The target is an ABM domain-containing protein from Peronosporaceae, and the sequence used here may be just one domain of it. Its binding site combines helices, strands and loops, with a hydrophobic pocket bordered by polar and charged residues.

Target sequence: MVYTIVVNLHAKDGKDVEEQLRVKLAEASQTYSKDAGVIGWHPMQNTSDARKWTIIERYDQESSVVHHRENPEYKAFAGALIALLENGQESLDVHQFKEL

Starting antibody Fv: VH: QVQLVQSGAEVKKPGASVKVSCKASGYTDTKAALHWVRQAPGQGLEWMGWIRPSDGETNYAQKVQGRVTMTADTSTSTAYMDLRSLRSDDTAVYYCARLNVEYDEFVWGQGTTVTVSS VL: DIVMTQTPLSLSVTPGQPASISCKSSQSFLSSVLLDRLYWYLQKPGQPPQLLIYEVSERFSGVPDRFSGSGSGTDFTLKISRVEAEDVGIYYCMQLFNKIATFGQGTKVEIK

The predicted pose of the binder on its target:
């Protein structure tokens, strides 16, 4: 059963923030897609609002999320991402799904 | 530094309403949520909901949904919690707590004792 | 709805001995972009809660290093390496997720 996490975020205003997010999310996508149990890690930018981004995280099972978070780069990435958000972790909405 | 100062103790009868105020002193970020938490005598902490002062968005705990209204006046840096149709089991200390998003921590008010007795 | 379960609910400790409090969440809120917003508070009589630990393991400013937090997923622990008289009170864990604060039932710590 594929376990999916959808993360919606709202970035600070500014083209420099947008470019930093694009780079960081693309790098994270490359890195995390190689972690065991990660089927996909897909950052996407909203076409109507450049400050809104969505990440689709797909895992082969729920416990694989735990293994992914054991990656030593996890806290550094999360901290750097949070610093680019309009209102810190308050600008993140996280929802969990079982794929049909 | 930000301090939260709440209104004084209230004694109410069942069926009445109470409105507790929470005034921020110092600089505040109105985009951060302000939470209300209560504690009945000898009991644990119970989250009641939050308001975002900048746009008035609210989210209420299911247990108090329909009886609570949270408001904020950004011009006076004051938030309010209005609880209606009071019952004796609403007797509690009511706290406001403001999230400091920069440090990811809450600043708490001193608490307001509300006693509901017939 | 999330439930935070603390054990034990009451703890009587000889001065200078360690204490350990467990907090279990009914639901895991893991993602690659979210830091765990798990807090530990101490509440002394007639006072609002005082922050001890935020983000699972980070000590708040001025909190003695005898307090430590650990855990991940659904299982979190607060440890006091050497309980002192000033540590008496009720300890709460709290998880903040999507702006909802969920408290454990509390653990009363007292000196025997």
């Amino acid at each position: 059963m594929v376990y999916t996490i959808v993360v919606n975020l709202h970035a600070k205003d500014g083209k420099d923030v947008e470019e930093q997010l694009r780079v960081k999310l693309a790098e994270a996508s490359q890195t995390y897609s190689k972690d065991a149990g990660v089927i996909g890690w897909h950052p996407m930018q909203n076409t109507s609002d450049a400050r809104k981004w969505t990440i689709i995280e797909r895992y082969d099972q729920e416990s694989s999320v735990v293994h992914h978070r054991e990656n030593p780069e996890y806290k550094a990435f999360a901290g750097a991402l949070i610093a680019l958000l309009e209102n810190g972790q308050e600008s993140l909405d996280v929802h969990q799904f079982k794929e049909l | 530094q930000v301090q939260l100062v709440q209104s004084g103790a209230e004694v109410k009868k069942p069926g009445a309403s109470v409105k507790v105020s929470c005034k921020a002193s110092g600089y505040t970020d109105t985009k951060a949520a302000l939470h209300w938490v209560r504690q009945a005598p000898g009991q644990g902490l119970e989250w009641m909901g939050w308001i975002r002062p900048s746009d008035g968005e609210t989210n209420y705990a299911q247990k108090v949904q329909g009886r609570v209204t949270m408001t904020a006046d950004t011009s006076t840096s004051t938030a309010y919690m209005d609880l209606r149709s009071l019952r004796s089991d609403d007797t509690a200390v009511y706290y406001c707590a403001r999230l400091n998003v920069e440090y990811d921590e809450f600043v708490w008010g001193q608490g307001t004792t509300v006693t509901v007795s017939s | 709805d999330i439930v935070m379960t603390q054990t034990p609910l009451s703890l009587s400790v000889t001065p200078g001995q360690p204490a350990s409090i467990s907090c279990k969440s009914s639901q895991s809120f893991l993602s690659s972009v979210l830091l765990d917003r798990l807090y530990w508070y101490l509440q002394k009589p007639g006072q609002p809660p005082q922050l001890l630990i935020y983000e699972v393991s980070e000590r708040f400013s001025g909190v003695p290093d005898r307090f430590s937090g650990s855990g991940s997923g659904t299982d979190f622990t607060l440890k006091i390496s050497r309980v002192e008289a000033e540590d008496v009170g009720i300890y709460y864990c709290m998880q903040l997720f999507n702006k909802i604060a969920t408290f454990g039932q509390g653990t009363k710590v007292e000196i025997k």

All structures and binding effects described here come from computation rather than experiment. Residues are numbered sequentially along each chain, not by an antibody scheme. Binder residues carry the prefix VH or VL, and those without a prefix belong to the target.

In the starting design, CDR-L1 makes most of the contacts, while CDR-L3 and two VH loops meet the stretch from Glu86 to Val94. Each step modifies the working design, the best so far, and only improvements are carried forward.

Step 1 changes VL leucine 34 to alanine, and the modelled interaction gets stronger. Alanine keeps the backbone hydrogen bonds to Arg69 and Tyr74 but gives up packing against Leu92 and Val94, while VL Val33 gains contact with Ile55. The smaller side chain may let the loop settle more favorably. The change is kept.

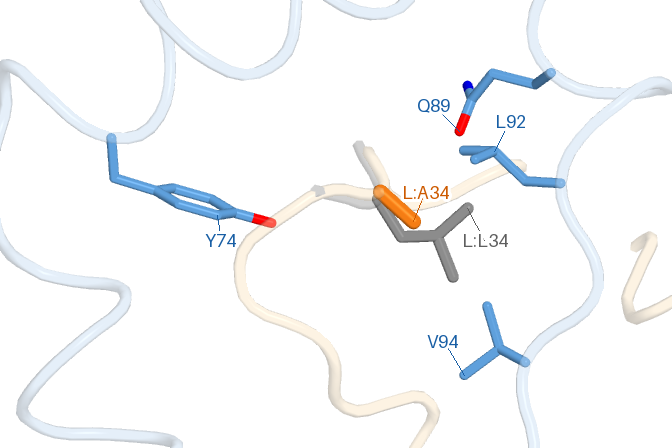
VL leucine 34 to alanine, with the old side chain gray, the new one orange, and target residues Tyr74, Gln89, Leu92 and Val94 blue. Only one of the repeated predictions is pictured each time, with dashes for its possible hydrogen bonds; a bond that most other predictions lack is treated as absent in the text.

Step 2 changes VL alanine 34 to proline and VL arginine 37 to leucine, which is predicted to diminish binding sharply. Proline preserves the backbone bonds, but leucine cannot replace the salt bridge to Glu90, and VL Leu35 loses its backbone bond to Gln89. The cost could come from leaving Glu90 without a charged partner, stiffening the loop, or both.

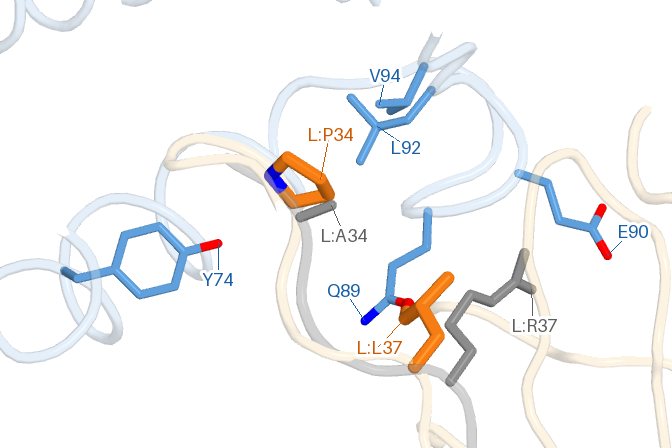
VL alanine 34 to proline and VL arginine 37 to leucine, with Tyr74, Gln89, Glu90 and Leu92.

Step 3 changes VL arginine 37 to histidine and VL asparagine 98 to leucine, and the variant is far less likely to bind, by the model. The original side chains form a salt bridge with Glu90 and a hydrogen bond to the Val94 backbone, respectively. Either loss may matter, but the new complex is too uncertain to interpret.

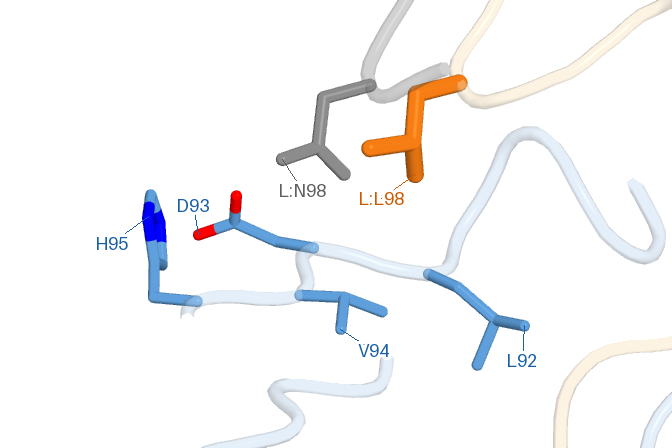
VL asparagine 98 to leucine, beside Leu92, Asp93, Val94 and His95.

Step 4, VL phenylalanine 29 to glutamine, leaves predicted binding about the same. A glancing contact with Gln96 gives way to an equally faint one with Arg69. Phenylalanine stays.

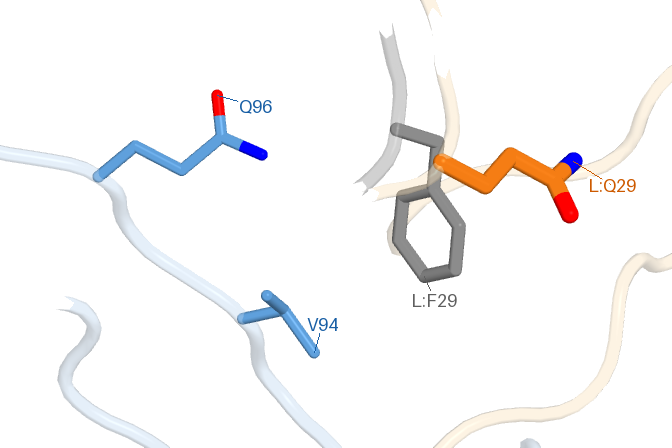
VL phenylalanine 29 to glutamine, with Val94 and Gln96.

Step 5 changes VH valine 101 to alanine, with little effect on the modelled interaction. Packing against Asn87 nearly disappears, which suggests that it contributes little. Valine is retained.

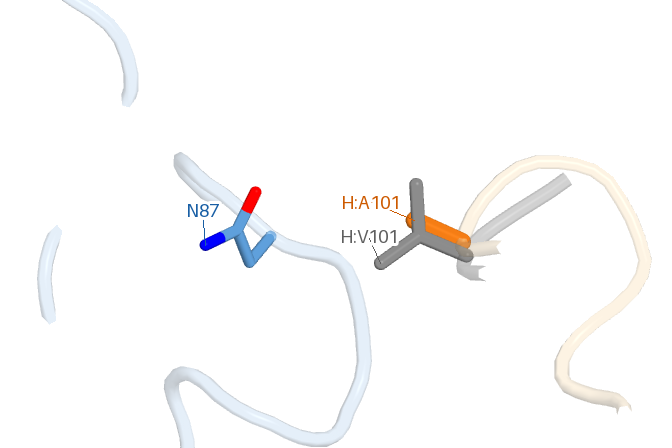
VH valine 101 to alanine, next to Asn87.

Step 6 changes VH alanine 32 to arginine and VL lysine 99 to asparagine, and the result is predicted to bind more tightly. Where alanine only grazes Asn87, arginine packs against it and forms a salt bridge with Glu90. VL Asn99 keeps the lysine's contacts with Glu90, and VH Ala33 adds a backbone bond there. Meanwhile, VL Arg37 loses its salt bridge, and VH Leu99 and VH Val101 lose their packing. Engaging Glu90 from CDR-H1 seems a favorable trade, though neither change is tested alone. Both enter the working design.

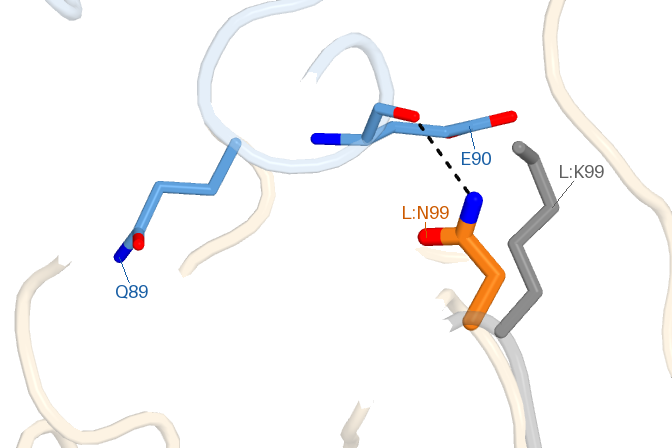
VL lysine 99 to asparagine, with Gln89 and Glu90.

In step 7, VL phenylalanine 29 to leucine accompanies VL asparagine 99 to lysine, and the modelled interaction gets weaker. Leucine rests against Arg69, and lysine contacts Glu90 much as asparagine does. However, the Glu90 salt bridge returns from VH Arg32 to VL Arg37, and VH Ala33 loses its backbone bond. This partial reversal of the previous rearrangement may explain the decline.

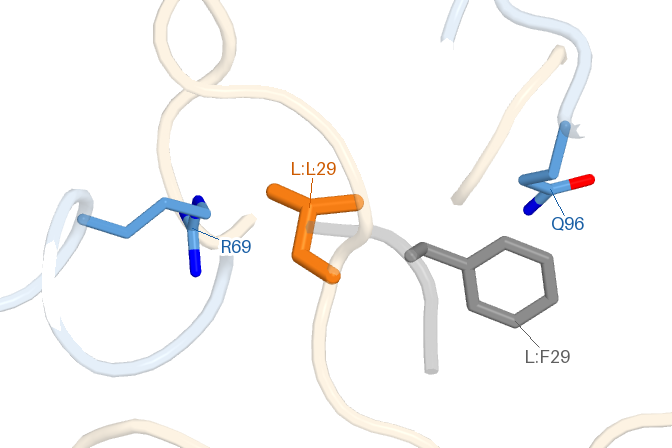
VL phenylalanine 29 to leucine, with Arg69 and Gln96.

Step 8 changes VH aspartate 29 to asparagine, and predicted binding holds steady. A marginal contact with Asn87 becomes a hydrogen bond without evident benefit, so the change is set aside.

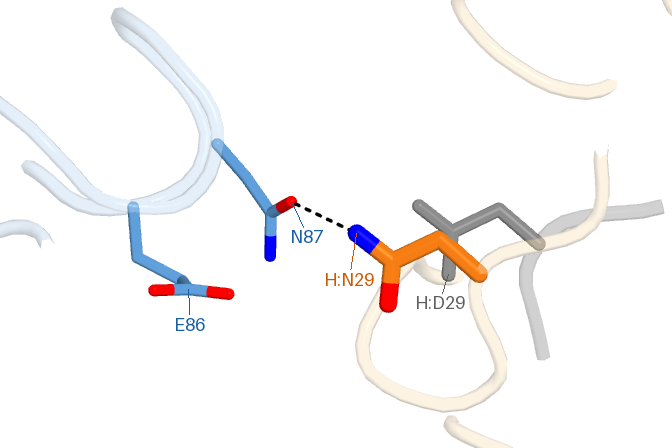
VH aspartate 29 to asparagine, near Glu86 and Asn87.

Step 9 changes VH alanine 33 to glycine and VL leucine 35 to tryptophan, giving a design predicted to bind worse. Glycine keeps the backbone bond to Glu90. Leucine lies against Lys75, Ala78 and Ile82 and bonds to Gln89 through its backbone, whereas tryptophan retains only Ala78. VL Ser31 also loses a hydrogen bond to Glu57. The bulky ring probably fits this helical surface poorly, although glycine's flexibility may contribute.

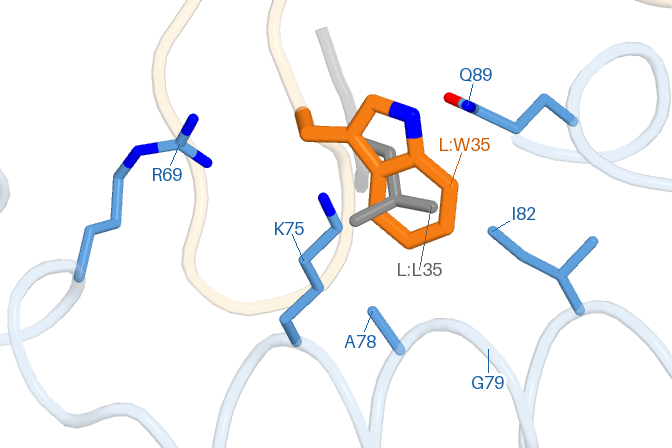
VL leucine 35 to tryptophan, with Lys75, Ala78, Ile82 and Gln89.

Step 10 pairs VH tyrosine 103 to glutamate with VL alanine 101 to threonine, and the variant is predicted to bind more weakly. Neither position touches the target consistently, before or after, and VH Lys31 and VL Leu30 actually gain contacts. The contacts do not explain this result.

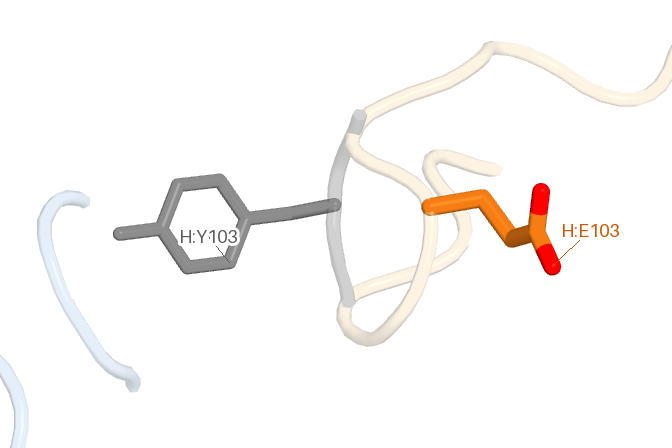
VH tyrosine 103 to glutamate, with the old binder overlaid on the new pose and no target residue close enough to draw.

Step 11, VL serine 32 to tryptophan, makes little difference to predicted binding. Side-chain hydrogen bonds to Trp41 and Glu57 are replaced by packing against Tyr32, Trp41, His68 and Tyr74, while the backbone bond to Glu57 survives. Aromatic packing appears to offset the lost polar contacts. Serine remains.

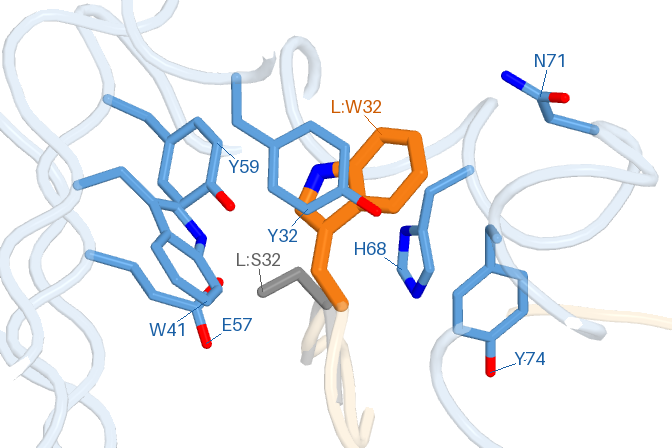
VL serine 32 to tryptophan, among Tyr32, Trp41, Glu57, His68 and Tyr74.

Step 12 combines VH aspartate 29 to asparagine with VH alanine 33 to arginine, which is predicted to boost binding. Asparagine again bonds to Asn87. Arginine keeps alanine's backbone bond to Glu90 and adds packing, a salt bridge and a hydrogen bond to that residue's backbone. Because the asparagine alone is neutral in step 8, the arginine probably drives the gain, which comes despite VH Lys31 moving near the like-charged Arg51. Both changes are carried forward.

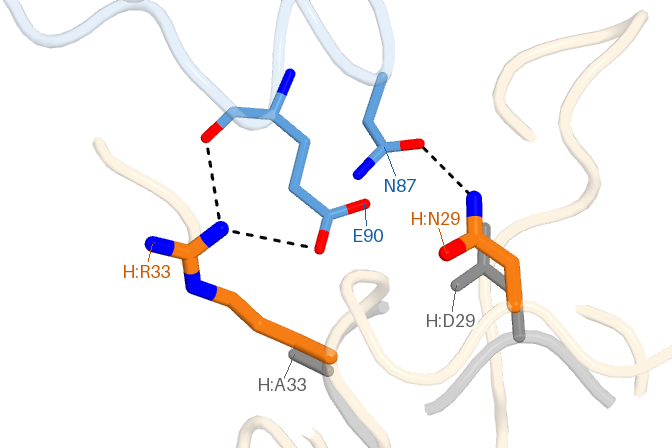
VH alanine 33 to arginine and VH aspartate 29 to asparagine, with Asn87 and Glu90.

Step 13 changes VH phenylalanine 106 to leucine, leaving the modelled interaction essentially as it is. Neither side chain has a lasting target contact, and VH Lys31 loses a backbone bond to Asn87 at no apparent cost. The change is not adopted.

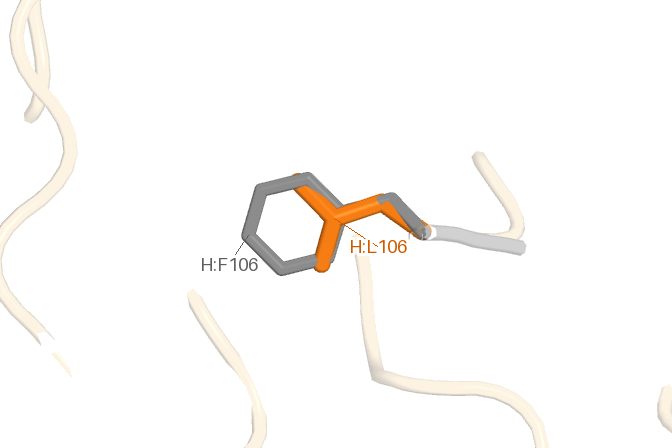
VH phenylalanine 106 to leucine, with no target residue near enough to show.

Step 14 changes VL valine 33 to isoleucine, and the design is predicted to bind about equally well. Both residues contact Val7, Trp41, Ile55, Phe77 and Leu81, and isoleucine also reaches Leu9. The pocket seems to accept the extra carbon without rewarding it, so valine stays.

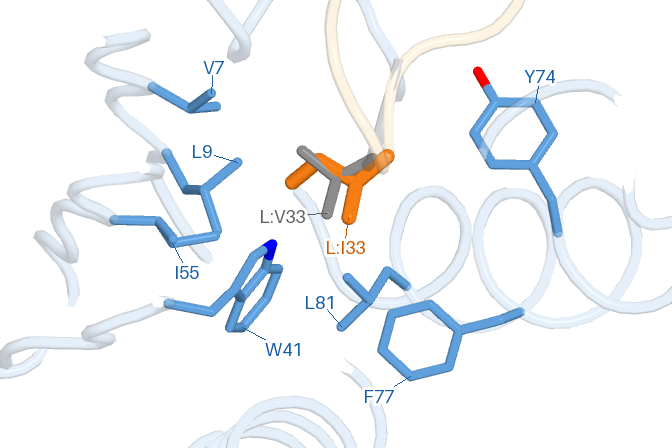
VL valine 33 to isoleucine, among Val7, Leu9, Trp41, Ile55, Phe77 and Leu81.

Step 15 changes VL leucine 35 to asparagine and VL asparagine 98 to lysine, and the modelled interaction gets much weaker. VL Asn35 holds the backbone bond to Gln89 but loses the packing against Lys75, Ala78 and Ile82. VL Lys98 bonds to Gln96, giving up contact with Asp93 and the bond to the Val94 backbone. Either loss, or both, could be responsible.

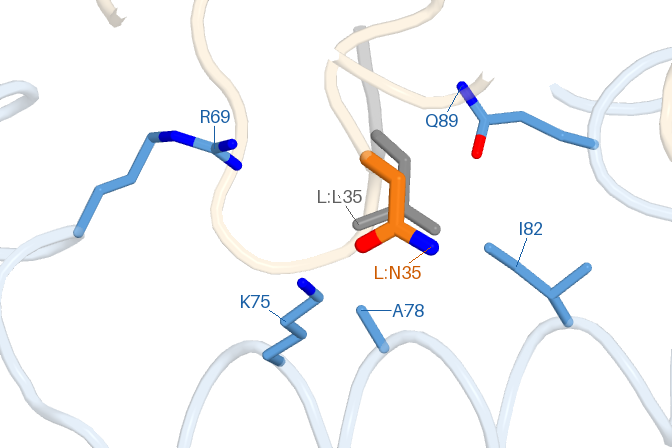
VL leucine 35 to asparagine, with Lys75, Ala78, Ile82 and Gln89.

Step 16, VL phenylalanine 29 to tyrosine with VL asparagine 98 to tyrosine, is predicted to diminish binding. VL Phe29 lies against Val94 in the working design, whereas its replacement contacts Arg69. VL Tyr98 touches Val94 without bonding to its backbone, and contacts with Ile55, Asn87 and Gln96 are lost elsewhere. The missing bond to Val94 is a plausible cause, though not an isolated one.

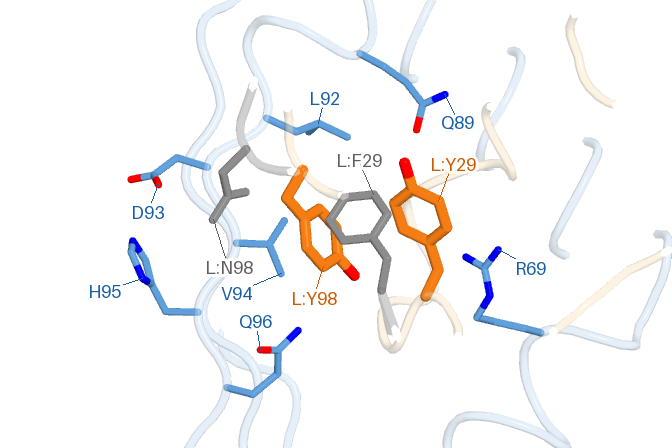
VL asparagine 98 to tyrosine and VL phenylalanine 29 to tyrosine, with Arg69, Asp93, Val94 and Gln96.

Step 17 changes VH aspartate 104 to serine, and predicted binding is largely unaffected. Only a faint contact with Gln89 disappears, and the working design stands.

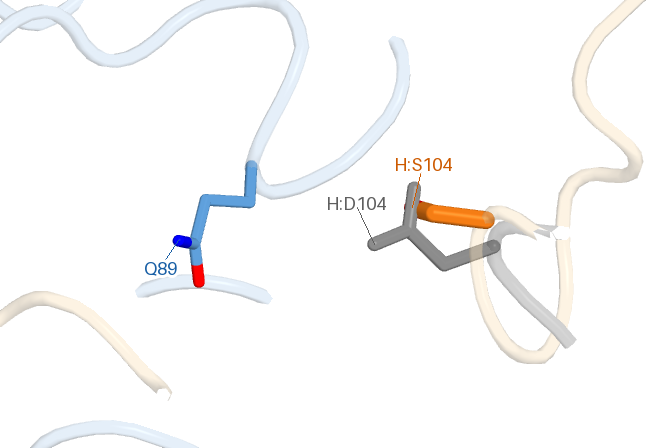
VH aspartate 104 to serine, with Gln89.

The best design overall comes from step 12 and carries VH Asn29, VH Arg32, VH Arg33, VL Ala34 and VL Asn99. It is predicted to bind far better than the starting design, and its interface is modelled with confidence.

Final design: VH: QVQLVQSGAEVKKPGASVKVSCKASGYTNTKRRLHWVRQAPGQGLEWMGWIRPSDGETNYAQKVQGRVTMTADTSTSTAYMDLRSLRSDDTAVYYCARLNVEYDEFVWGQGTTVTVSS VL: DIVMTQTPLSLSVTPGQPASISCKSSQSFLSSVALDRLYWYLQKPGQPPQLLIYEVSERFSGVPDRFSGSGSGTDFTLKISRVEAEDVGIYYCMQLFNNIATFGQGTKVEIK

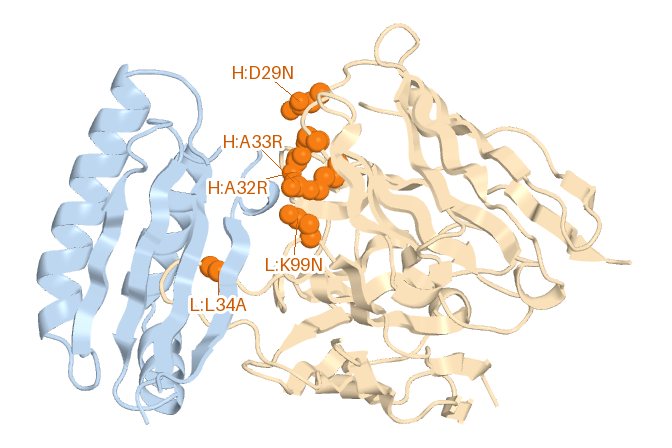
The whole final complex, with the target pale blue, the binder pale orange and side chains that differ from the start as orange spheres.

The predictions favor a binder that fills the hydrophobic pocket with CDR-L1 and engages Glu90 with CDR-H1. In CDR-L1, they favor valine or isoleucine at VL 33, a small alanine at VL 34 and leucine against the helix at VL 35, while VL 32 accepts either hydrogen-bonding serine or aromatic tryptophan. VL Asp36 pairs with Arg69, although no step tests it. Around Glu90, the preferred combination is positively charged arginine at VH 32 and VH 33 with neutral asparagine at VL 99. Nearby, asparagine at VL 98 suits the Val94 backbone.

The changes to avoid are less certain, because each is tested alongside another. The predictions disfavor a very bulky or polar side chain at VL 35, replacing VL Asn98 or VL Arg37, and possibly proline at VL 34. Extra contacts alone often leave predicted binding unchanged, and the gains accompany a trimmed side chain in CDR-L1 and fuller pairing of Glu90.